# A nanobody against an Oleidesulfovibrio Hpt domain

The target is an Hpt (histidine phosphotransfer) domain protein from Oleidesulfovibrio. The site is mostly helical, with an adjoining loop, and mixes charged and hydrophobic side chains. The binder is a 125-residue nanobody, numbered sequentially along its chain.

Target sequence: MATRPMELPVFAPDEAAQHLGLRREDVLYLAGMFLQDVKAWRETLETVAVQPDLLRAAAHRLKGEAANLGAQALRAAAFALESAILSGSCRVQTEELRLALLAELEAFAQEMHDGWQGKEAGVSKVTD

Starting nanobody: EVQLLESGGGLVQPGGSLRLSCAASGRTSSILIMGWFRQAPGKGREFVATIYWIDGSTYYGDSVKGRFTISRDNSKNTAYLQMNSLRAEDTAVYYCAAFARDRGDDGFFELYFYWGQGTQVTVSS

The predicted pose of the binder on its target:
């Protein structure tokens, strides 16, 4: 009876569309706009790395963005970091979670970049 | 912040027409998409129509294609939904929505989702 760990998708646009009441293509558009923010998010997570209150606030905001966009793995990483800070976890654990969050941010950006480039070049890879 | 003011709902006979308006105010330069969604009694929220603010592209739910037309007036930051050939199954509360991307005080962009209060449309003989 299924004991495999649940793996969260990097991007679940159909679930996000259902949650928001939008078309899948609207979610893709919104996710593409988020790509313009990835550098700023990376810089923020680096800048506030040793400032727990600011890091928690950044994680909280990114969790909300990720939830709206169907970036489920990113949301989970942001939630884990926020939760660890709120529970007083040590700096080693918090830093590991911050790096994991950065890794999921990059994974989401790469997923959107591949689909976004295909859309701009007329390739319909993600439409089916 | 963006605030949405809806108008134009009401009671209409089958086959009739109504026009909904949604005026956006506040930080309206950040709007990416405006649209309408509807919720009939006992049902979930259903996508009706969206218009992309940058280029005017429009998209419609299958149940309303050919009968409803979404349009915009960028100078008034207002979206319009013209509803023709109305049917009983179009009876619902219609919600205006705006989806925006704006730069926060911390220097990076965020996505914001704004919803109107809803306006009742009733199609009944």
């Amino acid at each position: 009876m299924a004991t495999r760990p649940m793996e969260l998708p990097v991007f679940a646009p159909d679930e996000a569309a259902q949650h928001l009441g939008l078309r899948r293509e609207d979610v893709l558009y919104l996710a593409g706009m988020f790509l313009q923010d990835v550098k700023a998010w990376r810089e923020t997570l680096e800048t506030v790395a040793v400032q727990p209150d600011l890091l928690r606030a950044a994680a909280h905001r990114l969790k909300g963005e990720a939830a709206n966009l169907g970036a489920q793995a990113l949301r989970a990483a942001a939630f884990a970091l926020e939760s660890a800070i709120l529970s007083g976890s040590c700096r080693v654990q918090t830093e590991e979670l911050r790096l994991a969050l950065l890794a999921e941010l990059e994974a989401f950006a790469q997923e959107m970049h591949d689909g976004w480039q295909g859309k701009e070049a007329g390739v319909s890879k993600v439409t089916d | 912040e963006v605030q949405l003011l809806e108008s134009g709902g009401g009671l209409v006979q089958p086959g009739g027409s109504l026009r909904l308006s949604c005026a956006a105010s506040g930080r309206t330069s950040s709007i990416l998409i405006m649209g309408w969604f509807r919720q009939a009694p006992g049902k979930g929220r259903e996508f009706v129509a969206t218009i992309y603010w940058i280029d005017g592209s429009t998209y419609y739910g299958d149940s309303v294609k050919g009968r409803f037309t979404i349009s915009r007036d960028n100078s008034k930051n207002t979206a319009y939904l013209q509803m023709n050939s109305l049917r009983a199954e179009d009876t619902a509360v219609y919600y205006c929505a705006a989806f925006a991307r704006d730069r926060g005080d911390d220097g990076f962009f965020e996505l914001y989702f704004y919803w109107g209060q809803g306006t009742q449309v009733t199609v009944s003989s």

All structures and binding changes here are computational predictions, not observations. Each mutant carries one or more swaps in the binder and is compared with the parent sequence, the best design up to that point. The first parent is the starting nanobody, which the model cannot place reliably on the target.

## CDR1 and CDR2

Flag on T50V: possible affinity loss, as computed. The swap replaces a CDR2 hydroxyl with a methyl group. Neither version settles into a dependable pose, so contacts cannot explain the loss. T50 stays.

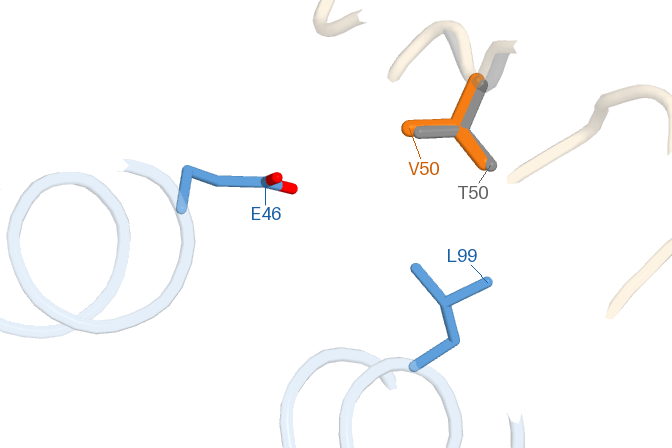
T50V near target E46 and L99, with the old binder laid onto the new pose; close-ups show the old side chain gray, the new one orange and target residues blue. Here and below, any dashes link polar atoms that lie close in one sampled model; the text follows the consensus of the predictions, so the two can differ.

Where I33L+Y52G is made, predicted affinity climbs sharply. A defined pose appears, with binder L33 in CDR1 resting against target L22, D26, Y29 and L30, while G52 in CDR2 only grazes target Y29. Leucine suits this largely nonpolar patch, and removing the tyrosine may relieve crowding, but this mutant cannot separate the two effects. It becomes the parent sequence.

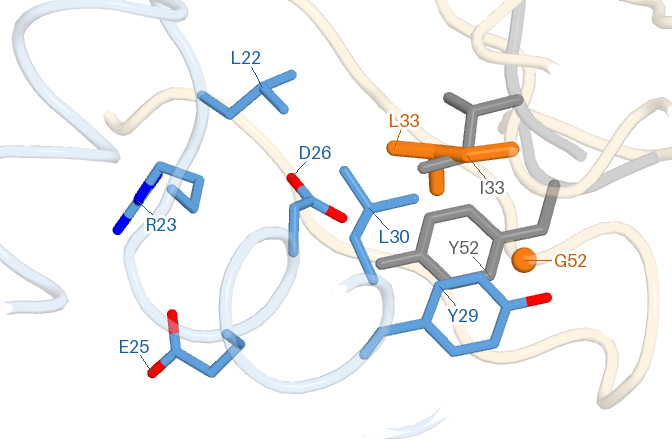
I33L+Y52G with target L22, R23, E25, D26, Y29 and L30.

The G52H variant shows better predicted binding. Where glycine offered no side chain, histidine hydrogen-bonds to target D26 and lies against target Y29. A compact polar ring plausibly serves both the carboxylate and its aromatic neighbor. Elsewhere, binder R101 gains a hydrogen bond to target Q36, while binder L33 loses target L22 and binder D55 loses target Y29. H52 is carried forward.

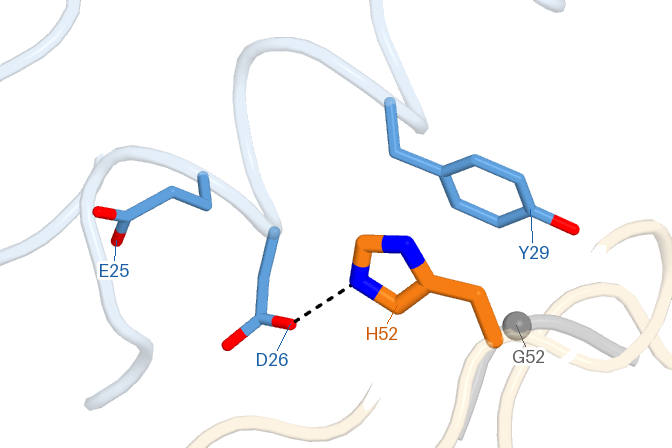
G52H with target E25, D26 and Y29.

## CDR3 and the flanks of the site

Flag on F99Y+F113L: possible no-op for computed affinity. Binder Y99 keeps the phenylalanine's contact with target L22, and adds packing and a hydrogen bond to the backbone at target L20. The smaller residue at binder 113 lets go of L20. Binder R101 also loses hydrogen bonds, and binder D62 its salt bridge to target R23, so gains and losses may cancel. The parent is unchanged.

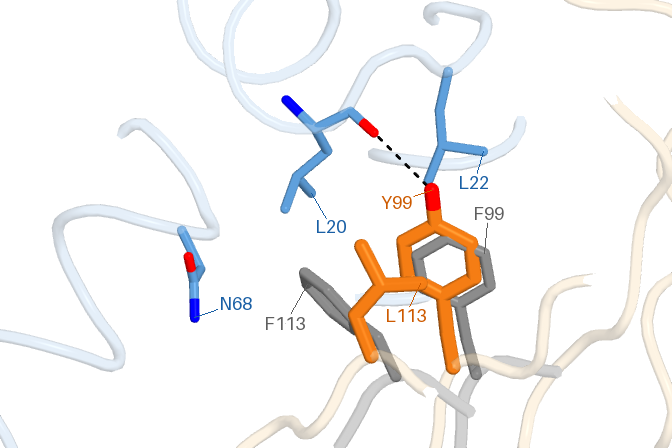
F99Y+F113L with target L20, L22 and N68.

Where D105Y is made, modelled affinity is preserved. The aspartate has no lasting contact with the target, and the tyrosine merely brushes target R61. This CDR3 position seems too peripheral for the change to register, and the swap is not kept.

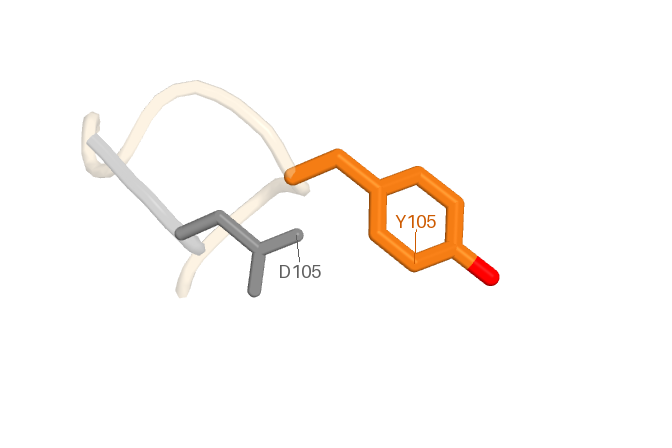
D105Y, with no target residue close enough to be drawn.

The F108L variant shows essentially unchanged predicted binding. Like the phenylalanine, leucine sits against target W41 and T44, and it also reaches target R61. The patch appears to accept an aliphatic side chain as readily as an aromatic one. The parent retains F108.

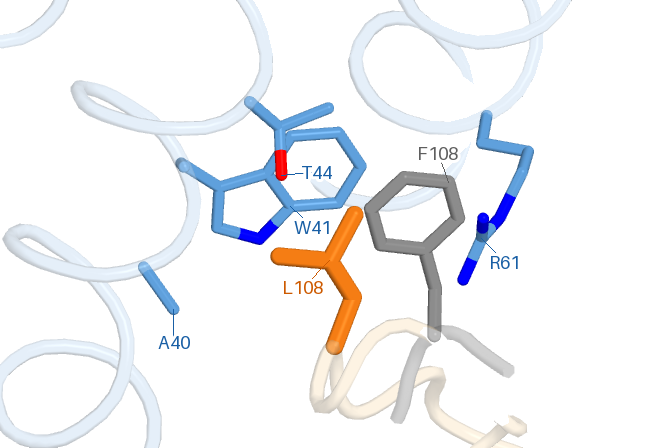
F108L with target A40, W41, T44 and R61.

## Around target D26 and Y29

Flag on L33I+H52Y+F113K: possible large loss of predicted affinity. The nanobody adopts a different pose. Binder 33 leaves target D26, Y29 and L30 for L22. Binder Y52 still hydrogen-bonds to target D26 but trades Y29 for R23, and K113 loses the contact with target L20. Tyrosine may be too long for the histidine's place, though any of the swaps could contribute. The mutant is discarded.

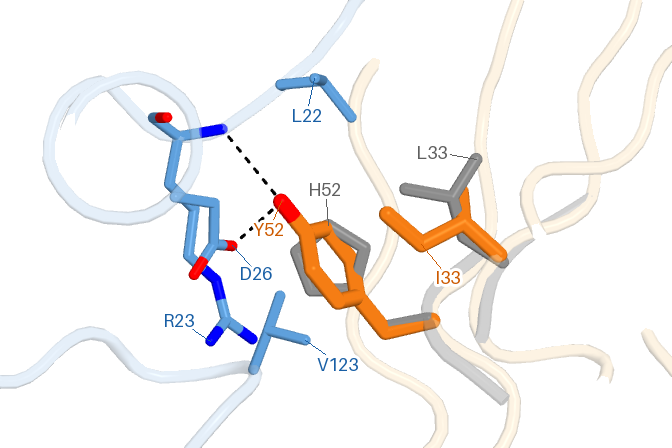
H52Y and L33I with target L22, R23, D26 and V123, the old binder laid onto the new pose.

Where L33F+Y59R+R101E is made, predicted affinity falls steeply. No reliable pose remains. In the parent, binder L33 fits against target D26, Y29 and L30, binder Y59 rests on target E25, and binder R101 forms a salt bridge with target D37. Extra bulk at 33 and an acid facing D37 are both plausible causes, but neither is isolated. The parent stands.

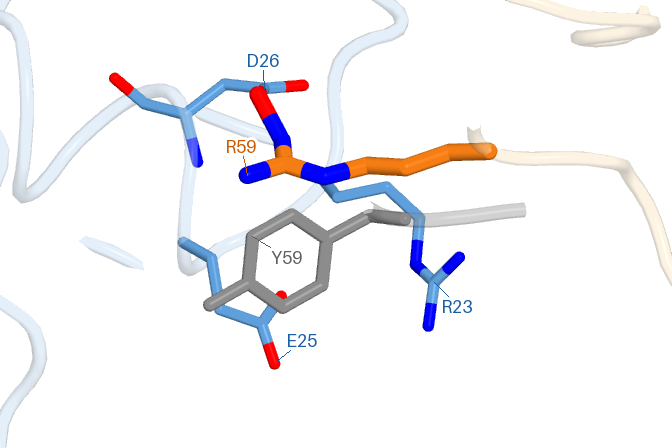
Y59R with target R23, E25 and D26.

The H52R+E110S variant shows poorer predicted binding. Binder R52 forms a salt bridge with target D26, hydrogen-bonds to the backbone of target E25 and keeps the Y29 contact. In CDR3, however, S110 offers only a hydrogen bond to target R61 where glutamate made a salt bridge, and binder I54 loses its backbone hydrogen bond with target Y29. The new charge pair may not repay those losses. Neither swap is kept.

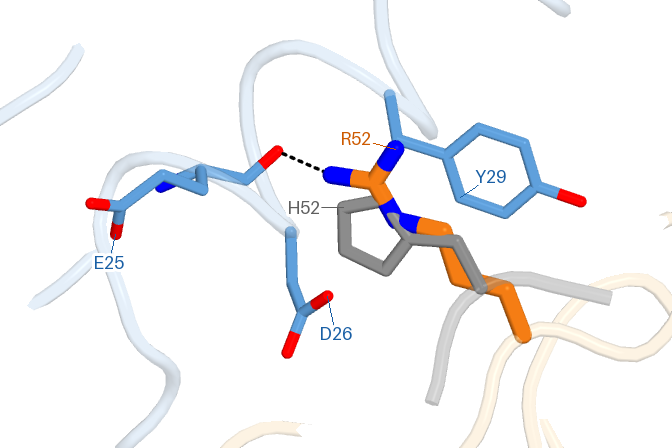
H52R with target E25, D26 and Y29.

## Along CDR3

Flag on D105Y+Y112H+F113E: possible gain in predicted affinity. Binder positions 105 and 112 make no persistent target contact before or after, and E113 only skims target L20, which the phenylalanine packed against. The contacts do not explain the gain. D105Y was neutral alone, which hints at the other swaps or the combination. All three enter the parent sequence.

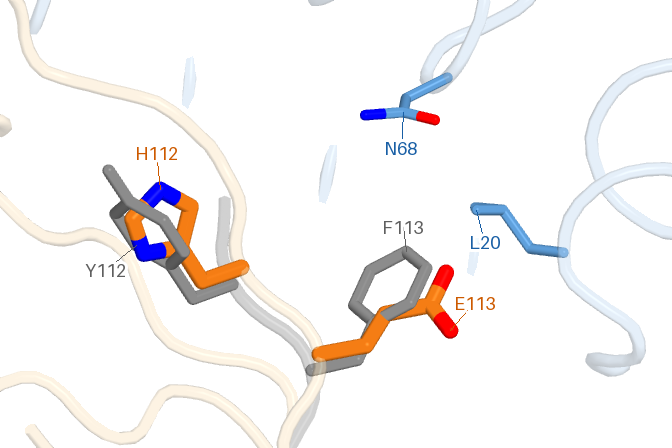
F113E and Y112H with target L20 and N68.

Where R103P+F108L is made, computed affinity climbs. Binder 103 stays clear of the target as either residue. L108 keeps target W41, T44 and R61 and exchanges A58 for A40, while binder R101 loses its hydrogen bond to target Q36. Since F108L was neutral in an earlier parent, proline may help by restricting the loop's shape, although it is never tested alone. Both swaps are carried forward.

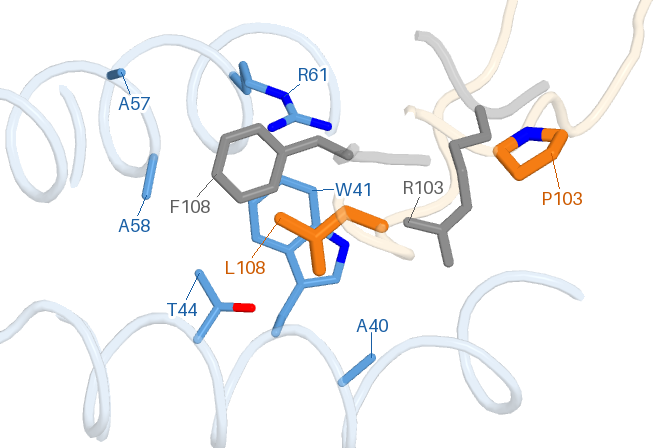
F108L and R103P with target A40, W41, T44, A57, A58 and R61.

The R101Y variant shows poorer predicted binding. Arginine lies along target Q36 and forms a salt bridge with target D37, whereas tyrosine turns to target M33 and F34. This single swap suggests that the charge pair is worth more here than added hydrophobic contact. R101 stays.

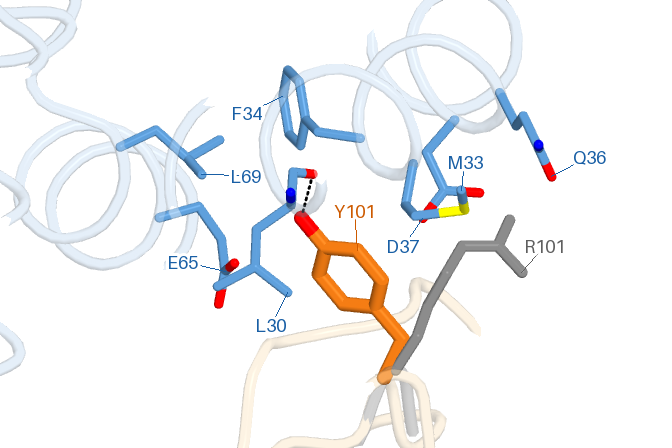
R101Y with target L30, M33, F34, Q36, D37, E65 and L69.

## Contacts across the CDR loops

Flag on D55Y+G104V: possible no-op for predicted affinity. In CDR2, Y55 reaches target Y29, where aspartate had no steady contact. In CDR3, V104 brushes target R61 much as glycine did. Meanwhile binder D106 loses its salt bridge to R61 and binder L108 its packing there, perhaps offsetting the new aromatic contact. The parent is unchanged.

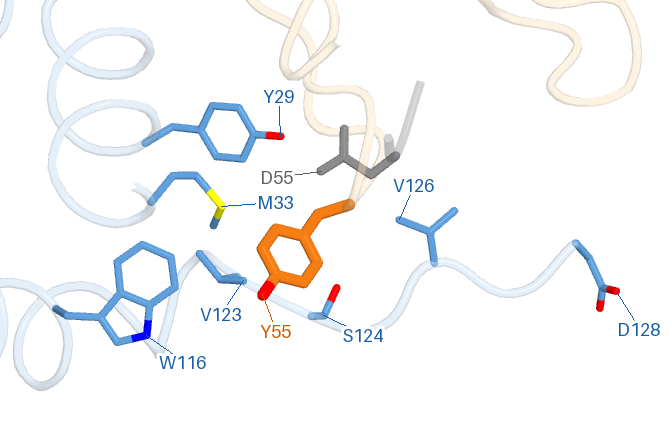
D55Y with target Y29, M33, W116, V123, S124, V126 and D128.

Where L33T+F99Y+F109L is made, modelled affinity drops heavily. Binder T33 keeps target Y29 but loses D26 and L30. Binder Y99 again hydrogen-bonds to the target L20 backbone, and L109 packs against target D37, which phenylalanine only grazed. Binder T50 also loses its hydrogen bond to target D26, and binder F47 its contact with target L22. A small, polar residue underfilling position 33 is a likely cause, though not an isolated one. The mutant is dropped.

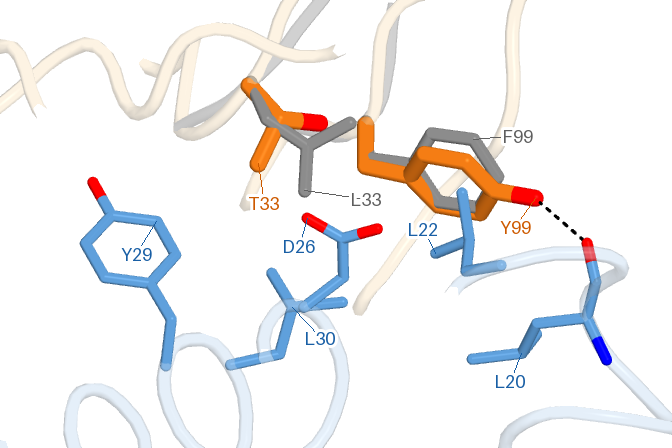
F99Y and L33T with target L20, L22, D26, Y29 and L30.

The L33G+F109W variant shows far poorer predicted binding. The model can no longer place the nanobody with confidence. Glycine removes the side chain that met target D26, Y29 and L30, while tryptophan adds bulk where binder F109 lightly touched target D37, W41 and E65. Either could upset the fit, and neither is kept.

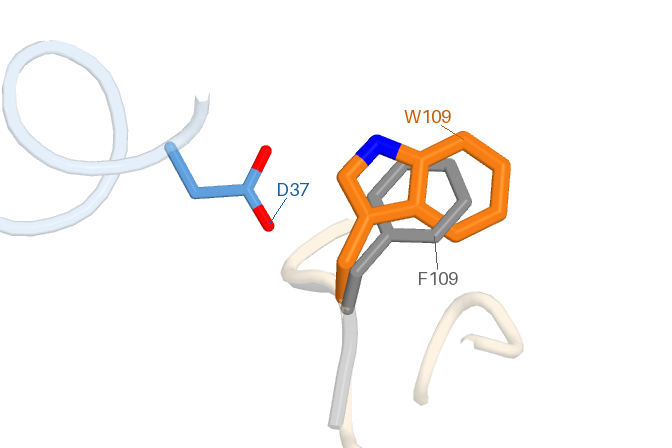
F109W with target D37.

Flag on L33I: possible no-op for computed affinity. Isoleucine covers the same target residues as leucine: D26, Y29 and L30. Either hydrophobe of this size apparently serves. That points toward position 52 in the earlier large shifts involving both positions, although the parents differ. L33 stays.

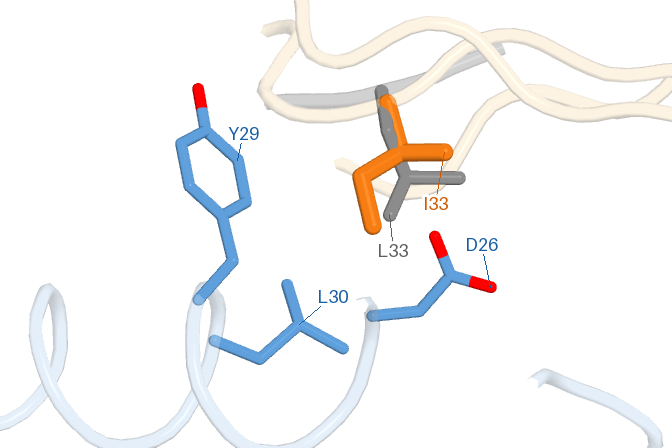
L33I with target D26, Y29 and L30.

Where H52F+E110I is made, predicted affinity slips. Binder F52 touches target D26 and Y29 but cannot make the histidine's hydrogen bond. Binder I110 packs against target W41 and E65, ending a like-charge approach to E65 but giving up the salt bridge to target R61. Binder I54 also loses its hold on target Y29 and M33. Nonpolar contact seems a poor substitute for these polar pairings, though the swaps' shares are unknown. The parent stands.

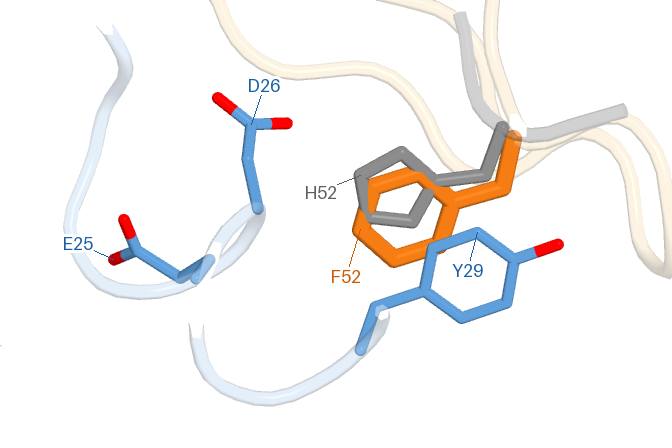
H52F with target E25, D26 and Y29.

The G104S variant shows about the same predicted binding. Serine hydrogen-bonds to target R61, which glycine scarcely reached. An exposed hydrogen bond may gain little over one with water, especially as R61 already has acidic partners on the binder. The swap is not kept.

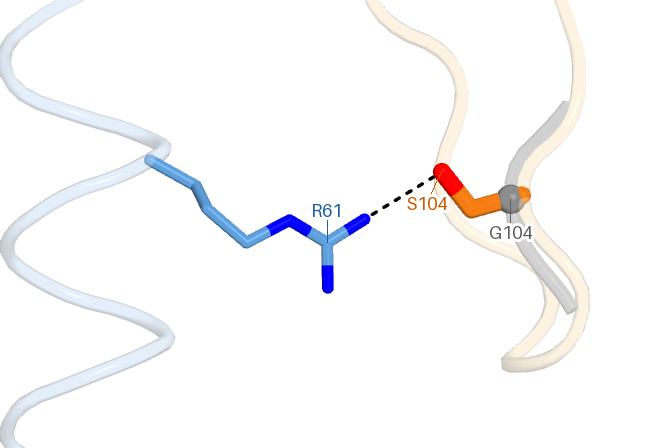
G104S with target R61.

## The whole interface

The best design overall is the parent sequence formed by the R103P+F108L mutant. Relative to the start, it carries I33L+Y52H+R103P+D105Y+F108L+Y112H+F113E. It is predicted to bind far better, with a confidently modelled interface.

Final nanobody: EVQLLESGGGLVQPGGSLRLSCAASGRTSSILLMGWFRQAPGKGREFVATIHWIDGSTYYGDSVKGRFTISRDNSKNTAYLQMNSLRAEDTAVYYCAAFARDPGYDGLFELHEYWGQGTQVTVSS

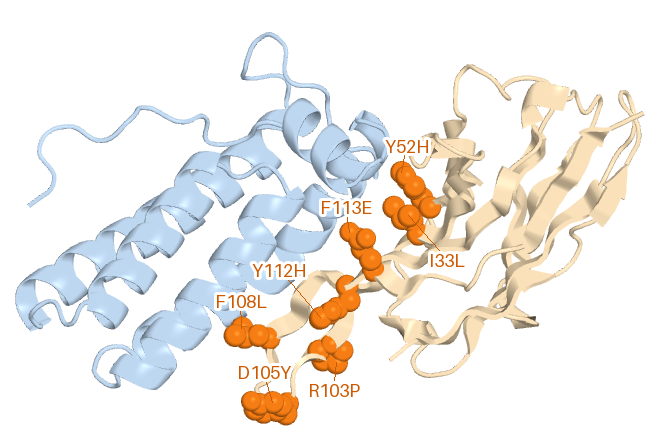
The whole final complex, with the target pale blue, the binder pale orange and the side chains that differ from the start as orange spheres.

Around target D26, Y29 and L30, the predictions favor a mid-sized hydrophobe at binder 33, leucine or isoleucine, and histidine at binder 52, which combines a hydrogen bond with ring contact. Binder T50 also hydrogen-bonds to D26, and the backbones of binder L32 and I54 bond to Y29. Nearby, binder F37, F47 and F99 cover target L22.

On the CDR3 side, the predictions favor arginine at binder 101, facing target D37. Binder 108 takes leucine or phenylalanine against target W41 and T44. Binder D106 and E110 pair with target R61, and both mutants that replace E110 fare worse, although each also changes H52. Proline at 103 and the swaps at 105, 112 and 113 belong to favored combinations despite making little or no target contact.

The predictions argue most directly against tyrosine at 101. From combined swaps only, they also disfavor glycine, threonine or phenylalanine at 33, and tyrosine, phenylalanine or arginine at 52. Extra peripheral contacts from binder 55, 104 or 105 bring no predicted gain in themselves, so the model's preference is for a close fit at D26 and Y29, with complementary charges facing D37 and R61.